# Mutating a nanobody against a Flavobacterium redoxin

The target was a redoxin domain-containing protein from Flavobacterium profundi. The site consisted mostly of loops plus part of a helix, with exposed hydrophobic side chains alongside several charged ones.

Target sequence: MHSKMKNNFILVFLLCNFCWSQNFDEGTGLSKLNVGDTIPEFKFTNLEGHLINSTEYSGKYIYINFFATWCEPCIREMKLIEKDIWEIHKSNSNFIILSFGREDTDDDIKKFINQRKFTFPIFPDKDRTIYNLFAVSFIPRNYIINPEGIIIYSEGGFYKEEFEKMKEKLNLLLSK

Starting nanobody (VHH): EVQLVESGGGLVQAGGSLRLSCVASGIILQKHMMAWYRQPPGNERDWVATIMLEQTYYADSVKGRFTVSRDNAKNTLYLQMNSLEPEDTATYYCWDDENNIWGQGTLVTVSS

A model of the two together, with the target as the first chain:
């Protein structure tokens, strides 16, 4: 080994600072979990006071949605989730939607469900305990988790074209 | 300490334009979901617009007339308001979702 190879190796490493730019989500600090990551086990309480462990959904495709009851862009997206995802797939035993209202109380969620008439599962995340596993800021956020617990889709905000692409992929995955 | 300070409000005639500013200290605005709300006289606060990274969202009542934007170098959020109507009269607030912090508000009055 010669000093020239060490210098070239150092120069390549410095130029690979653009490899760092390939991880914009980590560099921005807005996402804690990304596509390819395994979700941690988490627990939450439904509106009836029952404790649910996320591992109860192991082996399913899980659509995780983060919103807040005051968030109009989130609500516009949730109307499409109800119509174009849940209504189509709600009878598939290998699929579930889990929607969490960031900083919403039990009462906020109860009122929201009564007002908006969404039929997919919606839960309070009063203390941000669930949300904080996934992200620092931004709603809406959507994740699709495969049966092995790996994130295969992650999107912040609502883009109709990205929603349609995600919907098409999800339909293919769930048709098997 | 996180602070948000709005400015740029005032009296404007219907059809006119106005730009509001919200200067932030104690946070990096670019990393936060930021919003504009407004409170018409005698009414509750209504959502106006939201910005997060490069994504923007608008209430139906202002879509096409208002533009939310950010200047990262100045750590400042803007609301450009065009084609103003008397119904746009309100105190306008900026809001930082991450800290649940509001500015003091700036009054916009649109005369007919």
């Amino acid at each position: 080994m010669h000093s020239k190879m060490k210098n070239n190796f150092i120069l390549v490493f410095l130029l690979c600072n653009f490899c760092w730019s390939q991880n914009f989500d980590e560099g921005t600090g807005l996402s804690k979990l990304n596509v390819g990551d395994t979700i941690p086990e988490f627990k939450f309480t439904n509106l009836e006071g029952h404790l649910i462990n996320s591992t109860e959904y192991s082996g399913k495709y899980i659509y995780i949605n983060f919103f807040a009851t005051w968030c109009e862009p989130c609500i516009r997206e949730m109307k499409l989730i109800e119509k174009d995802i849940w209504e189509i797939h709600k009878s598939n035993s290998n699929f579930i939607i889990l929607s969490f209202g960031r900083e919403d109380t039990d009462d906020d969620i109860k009122k929201f469900i009564n007002q908006r008439k969404f039929t997919f599962p919606i839960f309070p995340d009063k203390d941000r305990t669930i949300y904080n596993l996934f992200a620092v800021s931004f709603i809406p956020r959507n994740y699709i988790i495969n049966p092995e617990g790996i994130i295969i889709y992650s999107e912040g905000g609502f883009y109709k074209e990205e929603f349609e692409k995600m919907k098409e992929k999800l339909n293919l995955l769930l048709s098997k | 300490e996180v602070q948000l300070v709005e400015s740029g409000g005032g009296l404007v005639q219907a059809g006119g334009s106005l730009r509001l500013s919200c200067v932030a200290s104690g946070i990096i605005l670019q990393k936060h979901m930021m919003a504009w709300y407004r409170q018409p006289p005698g009414n509750e606060r209504d959502w106006v617009a939201t910005i997060m990274l490069e994504q923007t969202y608008y209430a139906d009542s202002v879509k096409g007339r208002f533009t939310v934007s950010r200047d990262n170098a100045k750590n400042t959020l803007y609301l450009q308001m065009n084609s103003l109507e008397p119904e746009d009269t309100a105190t306008y607030y900026c809001w930082d979702d991450e800290n649940n912090i509001w500015g003091q508000g700036t009054l916009v009055t649109v005369s007919s």

Every effect described here rests on how a computational model rated the interface it predicted, so neither structures nor outcomes were measured. Numbering is sequential along each chain and follows no antibody scheme.

In the starting model, the nanobody's CDR1 and CDR2 met target F138 and I139, and CDR2 also ran along target G156 to Y159. The framework touched the target helix at E72, P73 and R76, while CDR3 reached target W70, R102 and R128. Each candidate was made from, and compared with, the best design so far, called the baseline.

## 1. M52Y

Binder M52, in CDR2, lay against target F138 and I139. Replacing it with tyrosine reduced predicted binding. The model could not place this candidate reliably, but a rigid ring may have fitted poorly where a flexible chain had been.

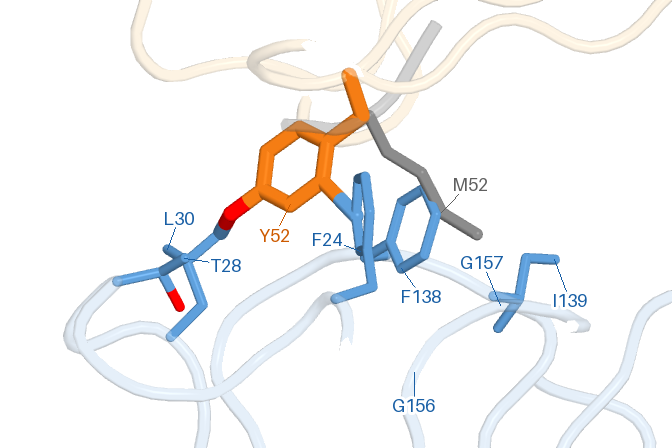
M52Y near target F138, I139 and G156, with the old side chain in gray, the new one in orange and target residues in blue. In every panel, a dashed line is a polar contact in that particular model; the text follows the consensus of the predictions, so the two can differ.

## 2. H32N+M33V+Y57V

In CDR1, H32 grazed target S137 and F138, and M33 rested on target F138 and I139. In CDR2, Y57 contacted target P73, G157 and F158 and hydrogen-bonded to the F158 backbone. Predicted binding was reduced, and no dependable pose emerged. Two short valines probably covered less surface, though no single mutation could be blamed.

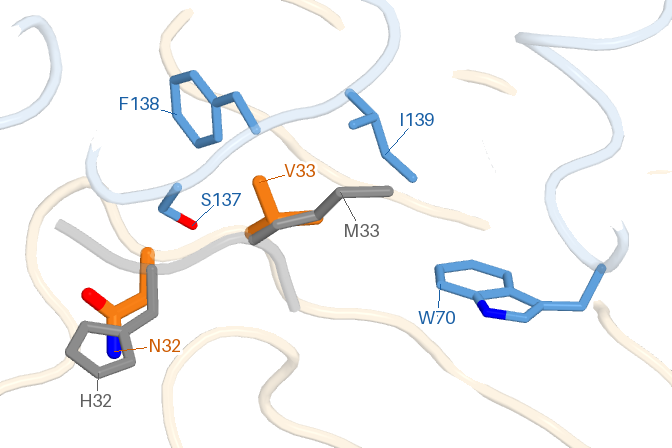
M33V and H32N overlaid on the earlier pose, with target W70, S137, F138 and I139.

## 3. L53Y+Y57P+W95F

CDR2's L53 touched target L30 and F138, Y57 lay between target P73 and F158, and CDR3's W95 leaned on target W70. Together these mutations reduced predicted binding and left the pose uncertain. Proline could have distorted CDR2, but its effect was not separated from the others.

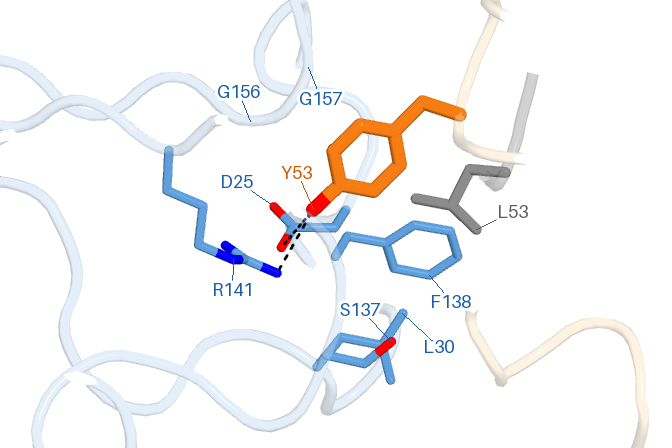
L53Y among target residues including D25, L30 and F138.

## 4. H32F+Q55F+Y57V

Binder Q55, in CDR2, hydrogen-bonded to target Y159 and the backbone of G156 and G157. Binder Y57 held the same loop, while H32 made only glancing contact. The result was reduced predicted binding, without a trustworthy pose. Neither phenylalanine nor valine can make side-chain hydrogen bonds, which plausibly loosened the hold on that loop.

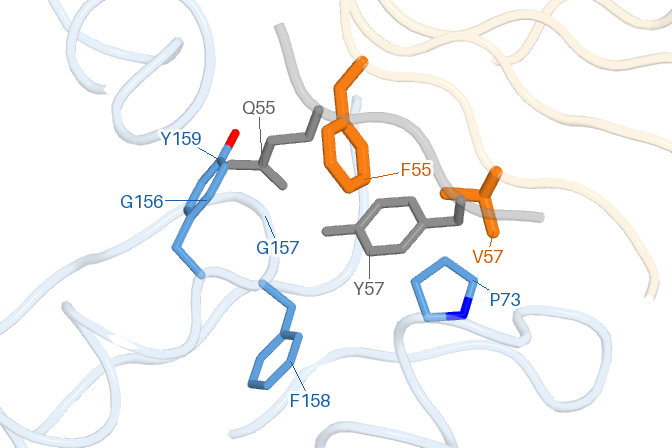
Q55F and Y57V beside target P73 and G156 to Y159.

## 5. Y57W

This candidate changed only binder Y57, which met target P73, G157 and F158, to a larger aromatic. Predicted binding was reduced. The new contacts could not be read with confidence, but tryptophan differs in shape and in where it donates a hydrogen bond, so being aromatic was apparently not enough.

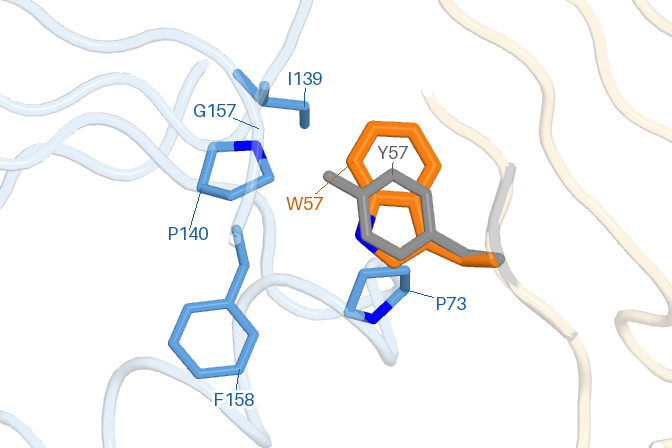
Y57W overlaid on the earlier pose, near target P73, I139 and F158.

## 6. Y57T

Threonine offered a hydroxyl on a much shorter side chain than binder Y57, which reached the backbone of target F158. The mutation reduced predicted binding, and the model settled on no clear pose. The hydroxyl probably fell short, with no ring left to cover target P73.

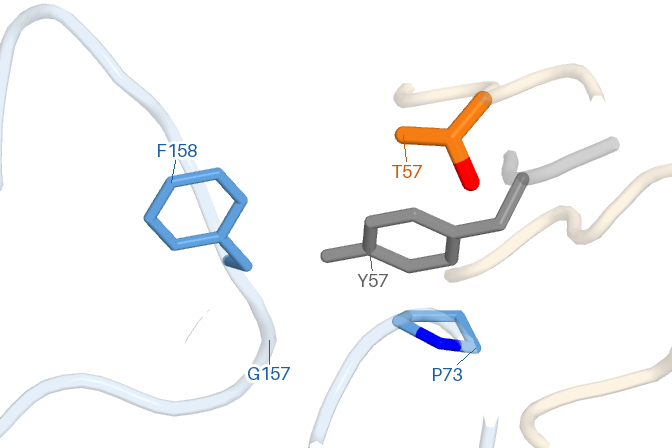
Y57T with target P73, G157 and F158.

## 7. Y57S+Y58T+W95F

Three binder aromatics became smaller: Y57 by target P73 and F158, Y58 with its backbone hydrogen bond to target R76, and W95 on target W70. Predicted binding was reduced here too, with an unreliable placement. Lost aromatic surface was a reasonable explanation, although each mutation's share remained unknown.

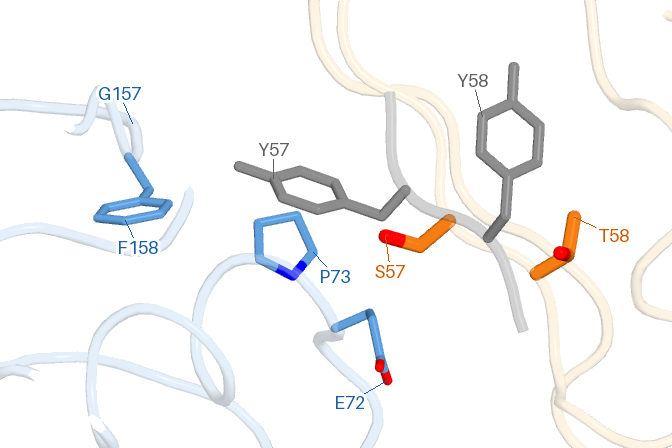
Y57S and Y58T with target E72, P73, G157 and F158.

## 8. Y57M

A flexible, hydrophobic methionine replaced binder Y57 against target P73, G157 and F158. It reduced predicted binding and gave no convincing pose, so the starting design remained the baseline. Taken with Y57W and Y57T, this suggested that the position needed tyrosine's particular combination of ring and hydroxyl.

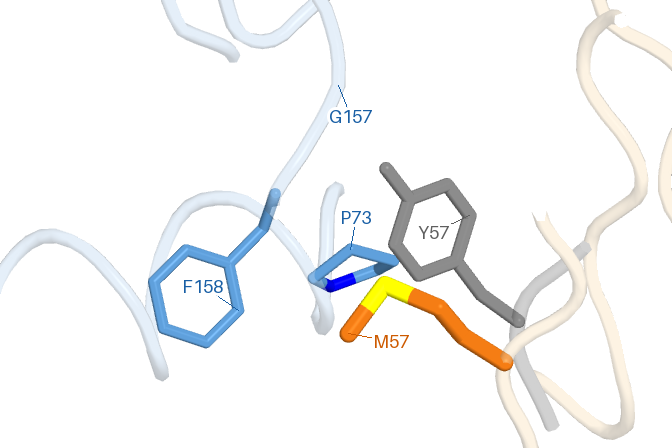
Y57M with target P73, G157 and F158.

## 9. N100K

Binder N100, in CDR3, had no consistent contact with the target. Lysine improved predicted binding, and N100K entered the baseline. K100 formed a salt bridge with target E103, although it also came near the positive charge of target R102. The new attraction seemingly outweighed that repulsion.

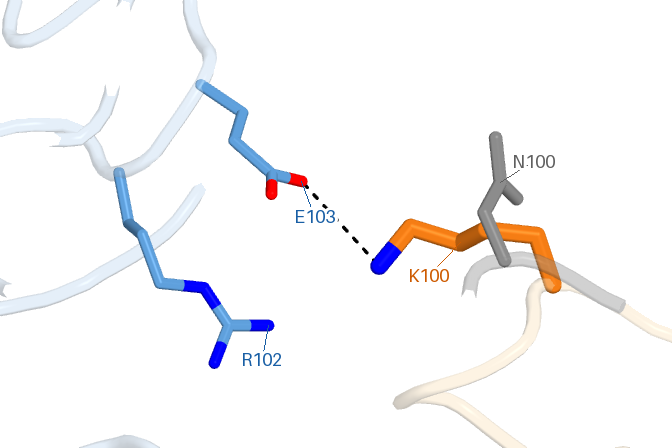
N100K with target R102 and E103.

## 10. K31L

Binder K31, in CDR1, only brushed target T28, L30, S137 and F138. With leucine there, predicted binding was essentially unchanged, and the baseline kept K31. Leucine did settle against target T28 and L30, but that packing appeared to add little by itself.

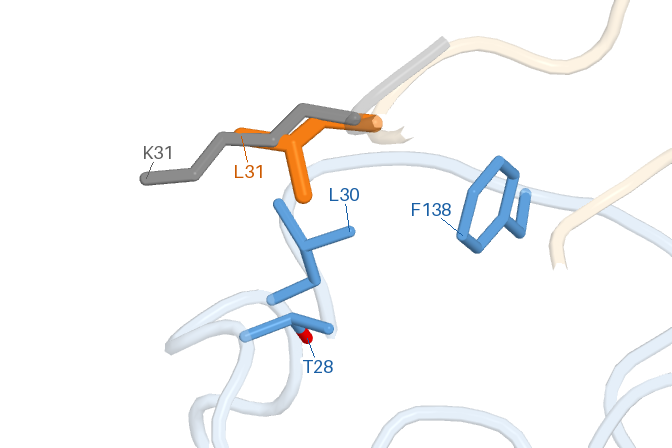
K31L with target T28, L30 and F138.

## 11. M52F

In the current baseline, binder M52 sat against target F138 and G156. Phenylalanine greatly reduced predicted binding, and the complex could no longer be modelled confidently. As with tyrosine, a bulky, flat ring probably could not follow the space that methionine occupied.

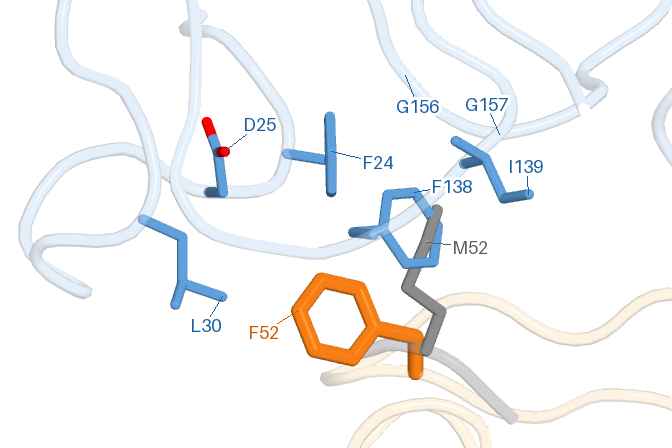
M52F among target residues including F24, F138, I139 and G156.

## 12. L53G

Binder L53 now contacted target F24, D25, T28 and F138. Predicted binding was reduced when it became glycine. Only a faint contact with target F138 survived, so lost packing was the likely cause, perhaps along with a floppier CDR2.

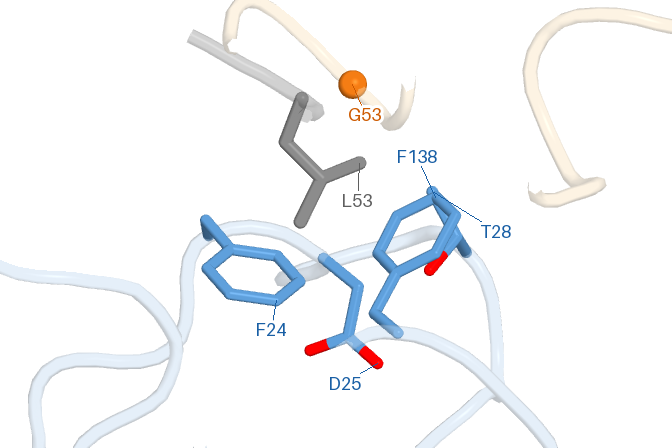
L53G with target F24, D25, T28 and F138.

## 13. M52L

Leucine, similar in size to methionine, replaced binder M52 against target F138 and G156. This reduced predicted binding. L52 kept the F138 contact but lost G156, suggesting that a branched chain lacked methionine's reach.

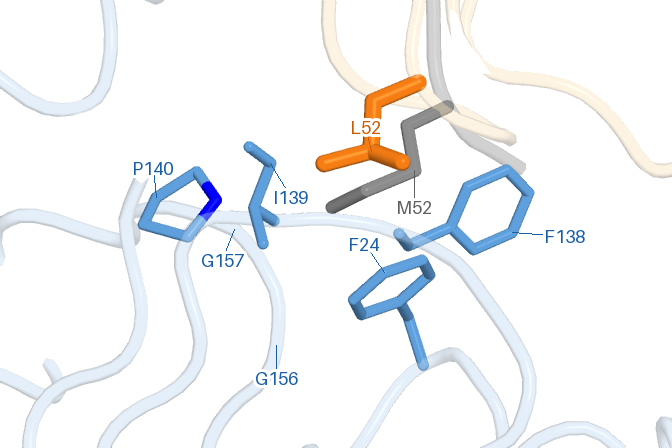
M52L near target F24, F138, I139 and G156.

## 14. M52V

The smaller valine was next tried in place of binder M52, facing target F138 and G156. Predicted binding was again reduced, and V52 touched only F138. With both rings and both branched chains faring worse, the position seemed to favor a long, slender, flexible side chain.

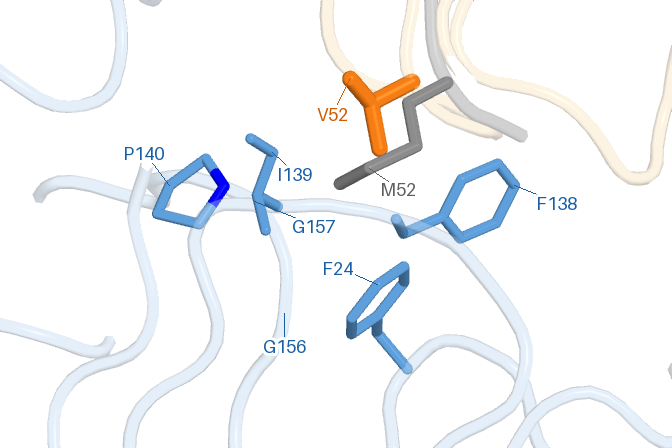
M52V near target F24, F138, I139 and G156.

## 15. Q30L+K31L+M33Q

All three mutations lay in CDR1. Binder Q30 skimmed target F138, K31 lightly met target T28, L30, S137 and F138, and M33 rested on target F138 and I139. The combination improved predicted binding, and all three were carried forward.

Binder L30 still hardly met the target, while L31 packed against target T28 and L30. Binder Q33 kept methionine's contacts and added a hydrogen bond to the target I139 backbone. In CDR2, M52 gained contact with target I139, and Q55 gained a hydrogen bond to the target F158 backbone.

Glutamine is about as long as methionine but can pair with exposed backbone. That was a plausible contribution, given that K31L alone had changed little, but M33Q was never tested alone and the mutations may have cooperated.

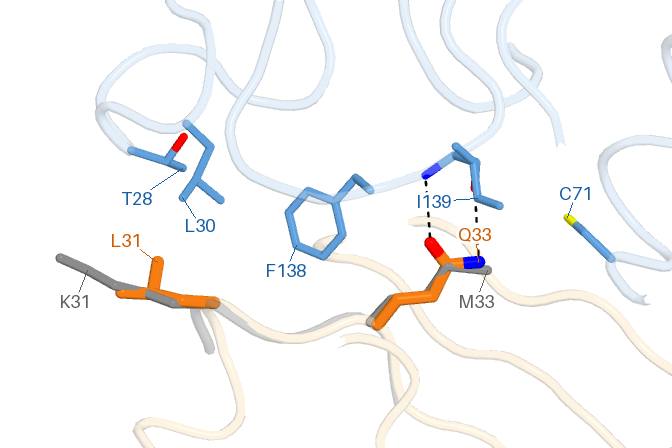
M33Q and K31L with target T28, L30, C71, F138 and I139.

## 16. D97A

Binder D97, in CDR3, lay against target W70 and formed a salt bridge with target R102. Alanine greatly improved predicted binding, and D97A joined the baseline.

A97 still contacted target W70, and the neighboring binder E98 took over the salt bridge to R102 while gaining contact with target S137. The backbone of binder L31 also formed a hydrogen bond to S137. Binder K100 no longer sat close to target R102, and binder T50 lost its contact with target P73.

Two adjacent acidic residues may have competed for one arginine, so that removing one let the loops seat better. A small nonpolar group may also have suited the tryptophan surface better than a charge did.

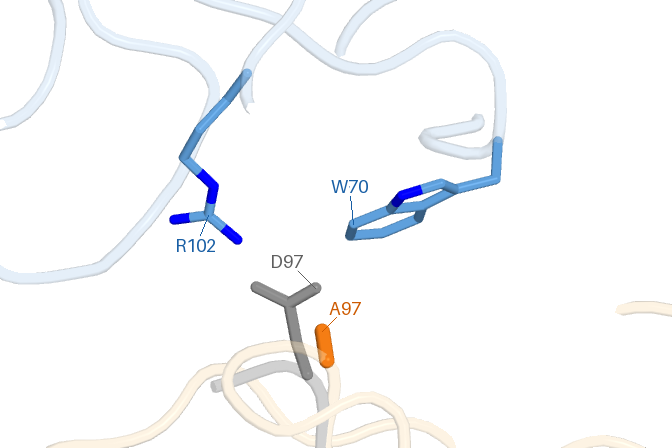
D97A with target W70 and R102.

## 17. M52L+Y57R+Y58N

By now binder M52 touched target F24, F138, I139 and G157. Binder Y57 held target P73 and F158, and the Y58 backbone bonded to target R76. Predicted binding was greatly reduced by this set, and no credible pose remained. That agreed with the earlier single mutations at 52 and 57, though the loss could not be divided among the three.

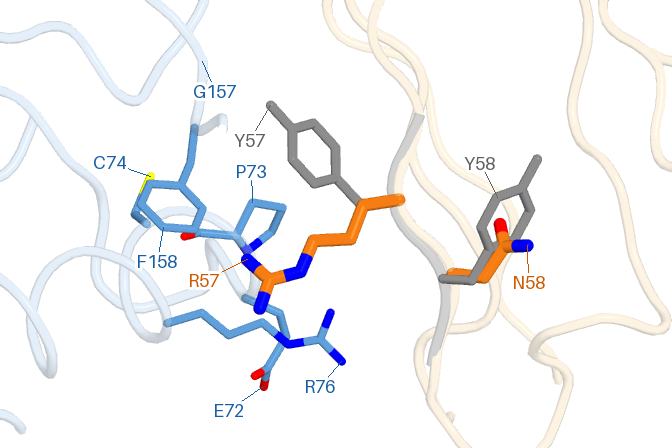
Y57R and Y58N overlaid on the earlier pose, near target P73, R76 and F158.

## 18. L30Q

Binder L30, in marginal contact with target F138, was returned to glutamine. Predicted binding stayed about unchanged, and the baseline kept leucine. Q30 made the same marginal contact, so this position probably contributed little.

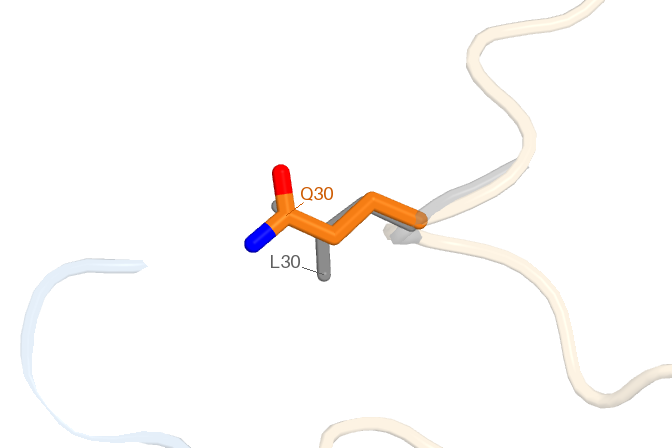
L30Q in the binder, with no target residue close enough to be drawn.

## The resulting design

Candidate 16 was the best overall, carrying Q30L+K31L+M33Q+D97A+N100K. Its interface was modelled with confidence, and its predicted binding was greatly improved over the start.

Final sequence: EVQLVESGGGLVQAGGSLRLSCVASGIILLLHQMAWYRQPPGNERDWVATIMLEQTYYADSVKGRFTVSRDNAKNTLYLQMNSLEPEDTATYYCWDAENKIWGQGTLVTVSS

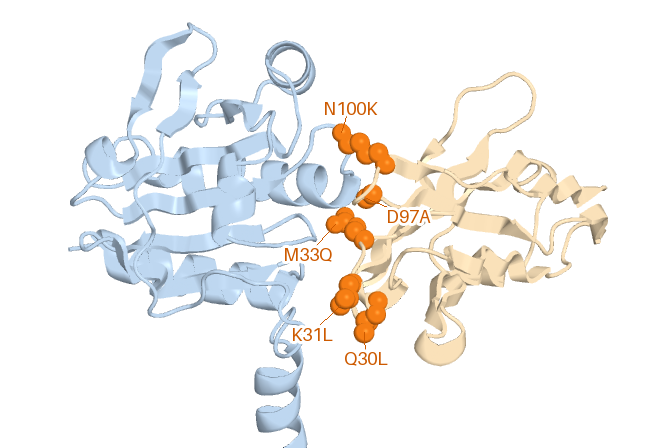
The whole final complex, with the target in pale blue, the binder in pale orange and side chains that differ from the start as orange spheres.

## What the predictions favored

The predictions favored leaving CDR2's contacts intact. That meant flexible M52 among target F24, F138, I139 and G157, hydrophobic L53 against target F24 and F138, and Y57 covering target P73 while bonding to the F158 backbone. Binder Q55 added hydrogen bonds to the target backbone, though it was never changed alone. Framework W47 and D60, both untested, held the target helix together with the binder's Y58 backbone.

In CDR1, the favored design combined L31 against target L30 with Q33, which both packed and hydrogen-bonded at target I139. Binder position 30 accepted either leucine or glutamine. In CDR3, it had a small, neutral A97 on target W70, an acidic E98 pairing with target R102 and R128, and a basic K100 reaching target E103.

The changes to avoid, by these predictions, were rings or branched chains at binder position 52, removing the side chain at 53, replacing the tyrosine at 57, and restoring aspartate at 97 beside E98.